# Fitting an antibody to a YopX domain protein

Our target is a YopX protein domain-containing protein from Bacillales: MREIRFRAWDNVADEMLYAGEDFDVIFMLGSSGIECTDVRNGSPSGDGIDSMEHLIYMQWTGLNDSNGDPIYEGDIVGCESNGVERYQKRVICYDIHQAKYKTVPRSTYYANAGHGGWTGYELRAECEVLGNIHENPELLEGKA

Our starting binder is an antibody Fv: VH: QVQLQESGPGLVKPSETLSLTCTVSGFSMSGYYWHWVRQAPGKGLEWLGVILVSGLWYYNTPFTSRLTISVDTSKNQFSLKLSSVTAADTAVYYCARSKRKDAFHWGQGTLVTVSS VL: EIVLTQSPDFQSVTPKEKVTITCRASQSVYNKLHWYQQKPDQSPKLLIKHATTLESGIPSRFSGSGSGTDFTLTINSLEAEDAATYYCQQTRKYPYTFGQGTKLEIK

Backbone model:
Amino acid sequence: MREIRFRAWDNVADEMLYAGEDFDVIFMLGSSGIECTDVRNGSPSGDGIDSMEHLIYMQWTGLNDSNGDPIYEGDIVGCESNGVERYQKRVICYDIHQAKYKTVPRSTYYANAGHGGWTGYELRAECEVLGNIHENPELLEGKA
Amino acid sequence: QVQLQESGPGLVKPSETLSLTCTVSGFSMSGYYWHWVRQAPGKGLEWLGVILVSGLWYYNTPFTSRLTISVDTSKNQFSLKLSSVTAADTAVYYCARSKRKDAFHWGQGTLVTVSS
Amino acid sequence: EIVLTQSPDFQSVTPKEKVTITCRASQSVYNKLHWYQQKPDQSPKLLIKHATTLESGIPSRFSGSGSGTDFTLTINSLEAEDAATYYCQQTRKYPYTFGQGTKLEIK
Repeated sequence: MREIRFRAWDNVADEMLYAGEDFDVIFMLGSSGIECTDVRNGSPSGDGIDSMEHLIYMQWTGLNDSNGDPIYEGDIVGCESNGVERYQKRVICYDIHQAKYKTVPRSTYYANAGHGGWTGYELRAECEVLGNIHENPELLEGKA
Repeated sequence: QVQLQESGPGLVKPSETLSLTCTVSGFSMSGYYWHWVRQAPGKGLEWLGVILVSGLWYYNTPFTSRLTISVDTSKNQFSLKLSSVTAADTAVYYCARSKRKDAFHWGQGTLVTVSS
Repeated sequence: EIVLTQSPDFQSVTPKEKVTITCRASQSVYNKLHWYQQKPDQSPKLLIKHATTLESGIPSRFSGSGSGTDFTLTINSLEAEDAATYYCQQTRKYPYTFGQGTKLEIK
């Protein structure tokens, strides 16, 4: 069985949660998919778990980048292009039609969003993780 | 107004248990993380551990065998017990409050001396 | 176990001068880096949270910059009351850790 890792973006707390890192956050996998329970008594309701429905889940691709950093769905990676020594920033997306992860250029990312299919390039370990679309949306700003 | 106040014996004999209480005022303990930190004389700050009102805790590795943190929400208090103390445990002990993975707001600190 | 290394350990500074203190993390802490001021026989006082956010009630001469592994606290016109020990703290990963401290004195 290949190793499976997840993280989740909490868009209310503006925090990335990594499965297995925190004593106060529990990731669970069930028949309905993945969910995350916040077991702290920090919620206004007093049970600490009542807003976890808003999480955006991202799976580890199984690959690490050139610096040894794990590459997750939603990461923004820098890749060299066509033998020209310049970075092109791309988003890591899962293409459900081809059942694989791809590196998707900025312009194509916005054009393809919402359909589960992605036009992009094969993911390779030569890329470098620069950030992700949730913590670093500014990395996708600007034009080619 | 004072929000966090440490209390307990200022002198503890070697091999005994150091016991401190932090009294919380002006805040419900739910929604926050409750920490203990210590500072040996002339030294830096050392994080000891954290507790939630649920009883969920995390202790710094060197202290896992000797440290107990507990919470009593009916008294709005949380406490520290450090067993088998030596002179190396002489320090100012602080309680602190934070949100998740956020900065600390500190109590007043209390000096505990371990001496015969 | 994220180690925070502050520089310098000690600095003697003339009033009105600009002071910079650095904190280097052994691995990325993103913006989960905080700065505290501690005067003798007092508890630490929060100055800067999340690397750059000035805490309410702290004078504007204090500022923080950096992200990831390299962070700086700046005092932009030192006053006599700023003589203290300064600590950085990371809250990215348990166990939480502090820098070894930087002591500032007034000449």

Let's look at the site. A target loop presents Phe23 among the acidic Glu21, Asp22 and Asp24, with Glu15 and Arg40 nearby. The antibody meets the phenylalanine with aromatic and aliphatic side chains, and the acids with basic ones.

Every structure and binding effect here is predicted rather than measured, and could be mistaken. Residues marked heavy or light are the antibody's, and numbering runs sequentially along each chain. We compare each candidate with the baseline, the best design so far.

## Light Q27R

Judged against the starting baseline, the light Q27R candidate's predicted hold on the target is firmer. Light Gln27, in CDR-L1, has no lasting contact with the target. Arginine, longer and positively charged, forms a salt bridge with target Asp69. That bridge probably explains the gain, even though heavy Arg100 stops resting against target Asp22. We carry this change forward.

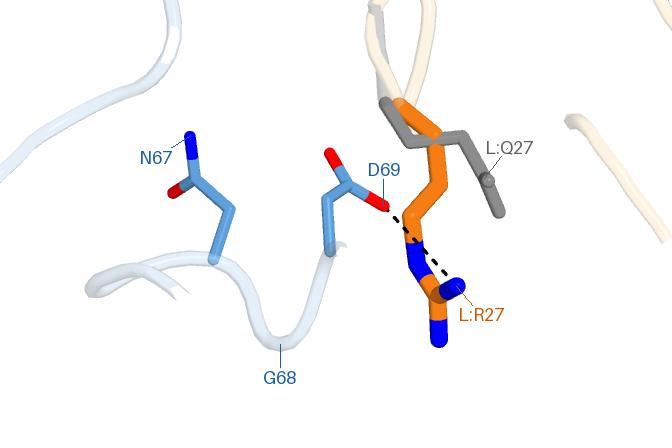
Light Q27R near target Asn67, Gly68 and Asp69, with the old binder laid onto the new pose, the old side chain gray, the new one orange and target residues blue. Throughout, dashed lines are the polar contacts of just the one model drawn; only those that persist from model to model count as bonds in the text.

## Heavy R100H

A quick look at heavy R100H: it is predicted to hurt binding badly. Heavy Arg100, in CDR-H3, forms salt bridges with target Glu15, Asp22 and Asp24 and a hydrogen bond to the backbone of target Met16. With histidine, the complex cannot be placed reliably. Presumably a shorter, mostly neutral side chain cannot serve this acidic cluster. The baseline stands.

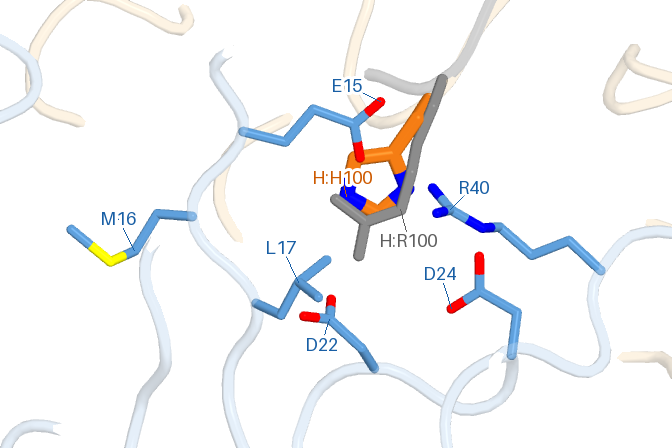
Heavy R100H beside target Glu15, Met16, Asp22, Asp24 and Arg40.

## Heavy Y33L

Heavy Y33L, within CDR-H1, is predicted to disfavor binding. The tyrosine lies against target Phe23, Asp24 and Arg40, and hydrogen-bonds to that aspartate. We have no dependable structure for the candidate, but leucine lacks both the flat ring and the hydroxyl, suggesting that hydrophobicity alone is insufficient here. We keep tyrosine.

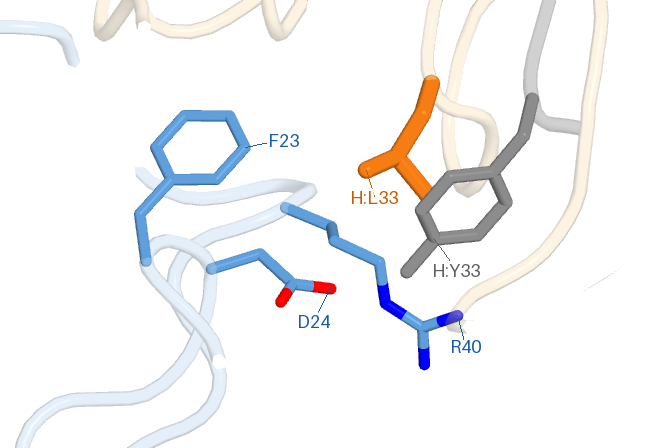
Heavy Y33L with target Phe23, Asp24 and Arg40.

## Heavy L52Q

Consider heavy L52Q: its modelled binding is probably looser than the baseline's. Heavy Leu52, in CDR-H2, nestles against target Phe23 and Arg40. Where glutamine would sit is uncertain, though its polar amide is plausibly a poorer neighbor for a phenyl ring. Leucine stays.

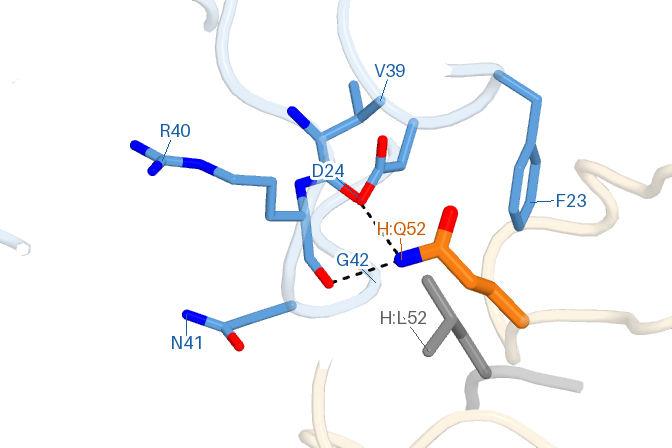
Heavy L52Q near target Phe23, Asp24, Val39 and Arg40.

## Heavy S54L and R100Q

Set against the baseline, the candidate with heavy S54L and R100Q has a far looser predicted hold. Heavy Ser54 only grazes target Val39 and Arg40, whereas heavy Arg100 pairs with the acidic cluster, and neutral glutamine cannot form salt bridges. No trustworthy pose emerges. Lost charge would fit the histidine result, but we cannot separate the two changes, and we keep neither.

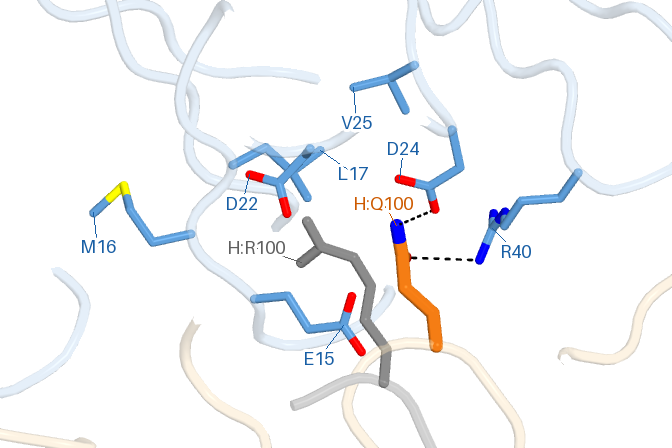
Heavy R100Q among target Glu15, Met16, Asp22, Asp24 and Arg40.

## Light R27N and Y30H

In brief, light R27N with Y30H seems to hurt predicted binding severely. In the baseline's CDR-L1, Arg27 pairs with target Asp69, and light Tyr30 leans on target Gly131. Asparagine removes the charge and histidine offers a smaller ring. Either could contribute, and the candidate's placement is too uncertain to tell us more. Both are dropped.

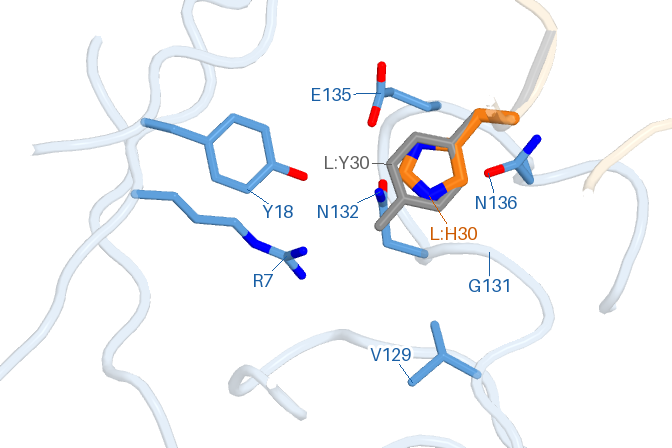
Light Y30H, with the candidate laid onto the earlier design's pose, near target Tyr18, Gly131, Asn132 and Glu135.

## Heavy S54N

Heavy S54N, within CDR-H2, is computed to favor binding. Where serine merely brushes target Val39 and Arg40, asparagine hydrogen-bonds to their backbone. Its amide extends farther than a serine hydroxyl and offers both a donor and an acceptor, which likely suits this exposed stretch of loop. It joins light Arg27 in the baseline.

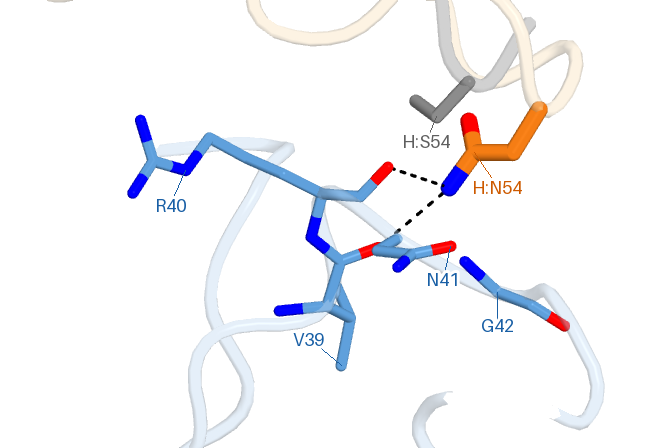
Heavy S54N alongside target Val39, Arg40, Asn41 and Gly42.

## Heavy Y33D

Take heavy Y33D: we expect looser binding than the baseline's. Aspartate makes a salt bridge with target Arg40, but gives up tyrosine's packing against target Phe23, Asp24 and Arg40, along with the hydrogen bond. As with leucine, losing the ring and hydroxyl appears costly, and a new charge pair does not seem to repay it. Tyrosine remains.

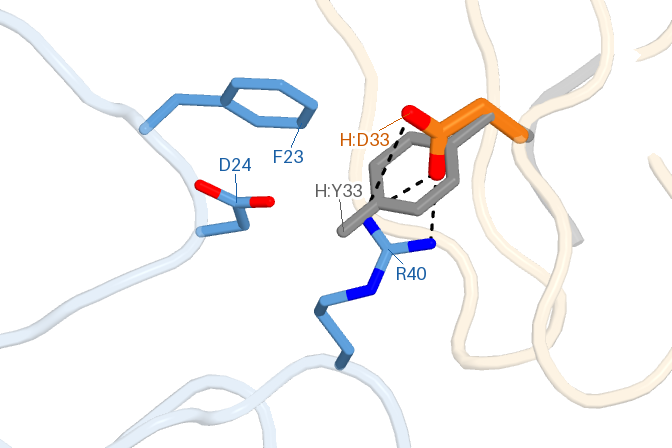
Heavy Y33D facing target Phe23, Asp24 and Arg40.

## Heavy L56G and R100Y

Compared with the baseline, heavy L56G with R100Y gives a much looser computed hold. In the current baseline, heavy Leu56 touches target Phe23 and Val39, while heavy Arg100 bridges to target Asp24 and Asp38. Glycine has no side chain to pack, and tyrosine has no positive charge. Both losses may matter, though we have no reliable pose to check. We take neither change.

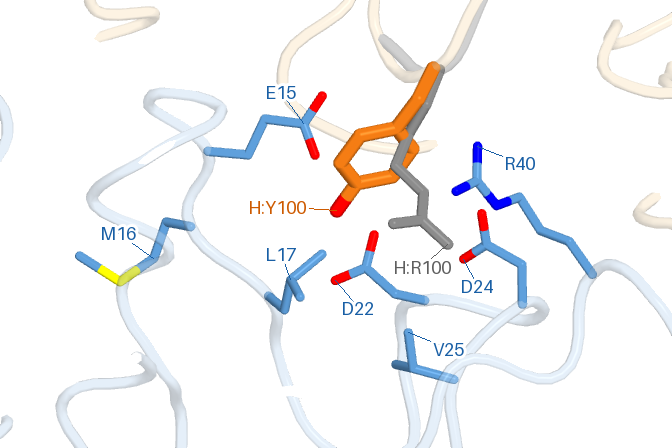
Heavy R100Y, with the candidate laid onto the earlier design's pose, near target Glu15, Asp22, Asp24 and Arg40.

## Heavy V50W

The short reading of heavy V50W is that it seems to hurt modelled binding greatly. Valine, in CDR-H2, sits against target Phe23; tryptophan only skims target Asp24. The neighbors suffer too: heavy Tyr33 loses its packing with target Phe23 and Arg40, and heavy Leu52 loses the phenylalanine as well. The bulky indole probably crowds the space that receives that ring. We retain valine.

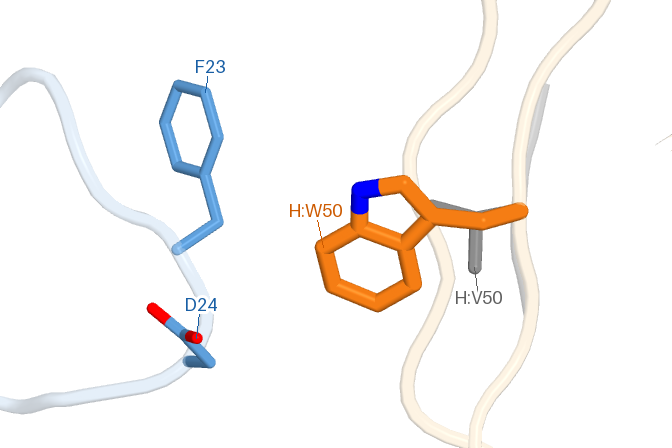
Heavy V50W next to target Phe23 and Asp24.

## Heavy Y33N and L52N

Heavy Y33N and L52N, together in the binding region, are predicted to disfavor binding strongly. Both original residues press against target Phe23 and Arg40, and tyrosine also hydrogen-bonds to target Asp24. The new arrangement is unresolved, but small polar amides would likely leave the phenylalanine poorly covered. That agrees with the single changes at both positions. The baseline is unchanged.

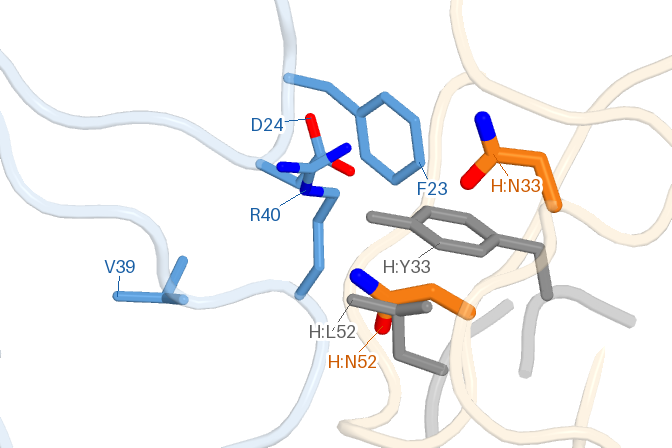
Heavy Y33N and L52N with target Phe23, Asp24, Val39 and Arg40.

## Heavy W57F and light S28D

Now heavy W57F with light S28D: probably looser than the baseline, by prediction. Either ring at heavy 57 scarcely reaches target Phe23, and neither residue at light 28 holds a steady contact. Elsewhere, heavy Lys101 gains a salt bridge with target Glu15 and light Tyr30 a hydrogen bond to target Asp14, while light Arg27 loses its packing against target Asp69. These mixed shifts do not explain the result. We set both changes aside.

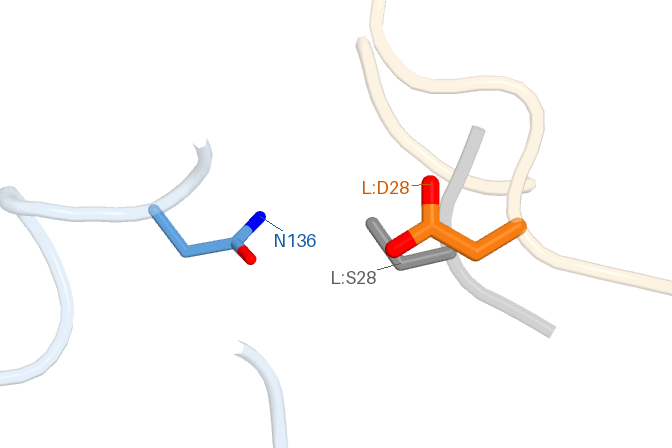
Light S28D near target Asn136.

## Heavy L56R and K101R

Judged against the baseline, the predicted hold with heavy L56R and K101R is far looser. Heavy Arg56 keeps leucine's contacts with target Phe23 and Val39 and adds a hydrogen bond to the phenylalanine's backbone. Heavy Arg101, in CDR-H3, keeps lysine's salt bridge with target Asp22 but loses its hydrogen bond to the backbone of target Met16. So modest an exchange does not account for so large a drop, and we cannot single out either change. Neither goes forward.

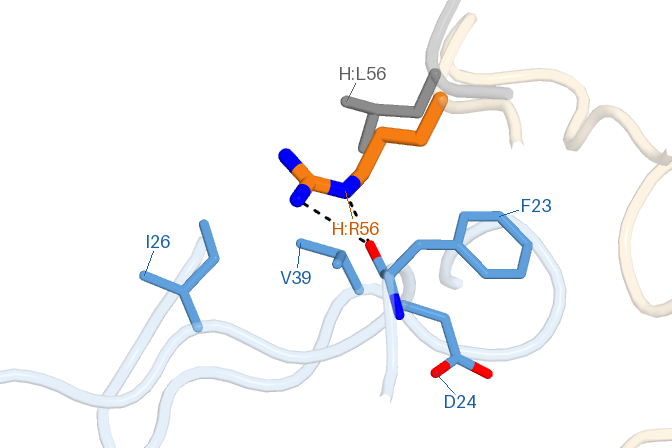
Heavy L56R beside target Phe23, Asp24, Ile26 and Val39.

## Heavy W57Y and Y58K

A quick look at heavy W57Y with Y58K: the pair seems to help predicted binding. In CDR-H2, Tyr57 has only glancing contact with target Phe23, like tryptophan before it, and heavy Lys58 takes over tyrosine's packing against that ring. Farther away, light Arg92 gains contact with target Glu135. Extra positive charge may suit this acidic surface, but the local contacts offer no clear explanation, and the credit belongs to the pair. We keep both.

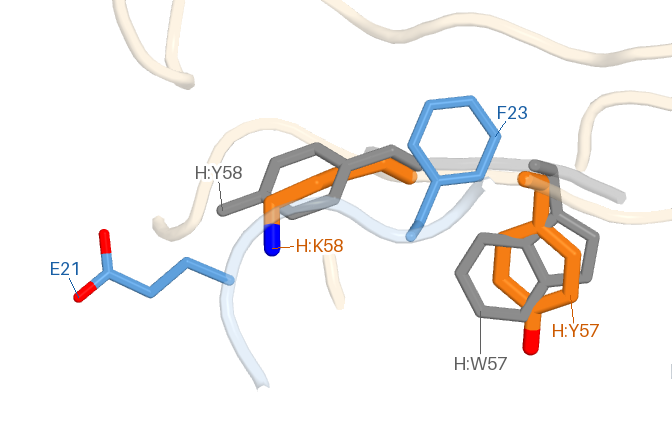
Heavy Y58K and W57Y near target Glu21 and Phe23.

## Light Q27R with heavy S54N, W57Y and Y58K

These changes give the best design of the series, predicted to bind far better than the start: VH: QVQLQESGPGLVKPSETLSLTCTVSGFSMSGYYWHWVRQAPGKGLEWLGVILVNGLYKYNTPFTSRLTISVDTSKNQFSLKLSSVTAADTAVYYCARSKRKDAFHWGQGTLVTVSS VL: EIVLTQSPDFQSVTPKEKVTITCRASRSVYNKLHWYQQKPDQSPKLLIKHATTLESGIPSRFSGSGSGTDFTLTINSLEAEDAATYYCQQTRKYPYTFGQGTKLEIK

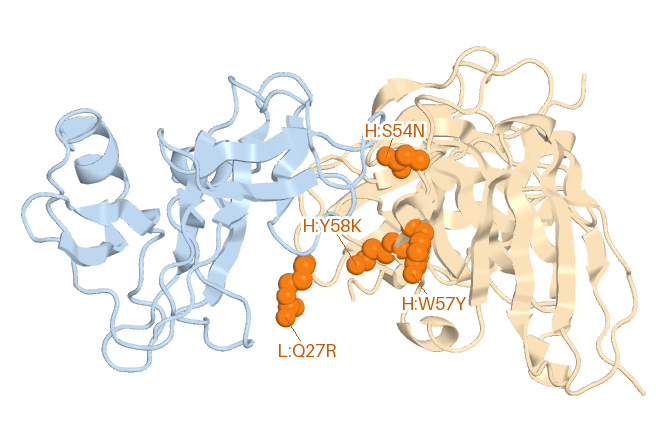
The whole final complex, with the target pale blue, the binder pale orange and side chains that differ from the start as orange spheres.

So what does this target want? The predictions favor a close-fitting pocket around target Phe23, with tyrosine at heavy 33, compact valine at heavy 50 and nonpolar leucine at heavy 52. Heavy Leu56, heavy Lys58 and light Tyr94 complete that pocket, although none is tested alone, and heavy Lys58 is favored in company with heavy Tyr57.

Around the pocket, they favor long, positive side chains that reach acids: heavy Arg100 toward target Asp24 and its neighbors, and light Arg27 toward target Asp69. At heavy 54, they favor an asparagine that hydrogen-bonds to the backbone around target Val39 and Arg40.

They argue against a bulky ring at heavy 50, polar amides at heavy 52, and giving up the ring at heavy 33 or the charge at heavy 100. And as aspartate at heavy 33 suggests, a new salt bridge can be a poor trade for packing against target Phe23.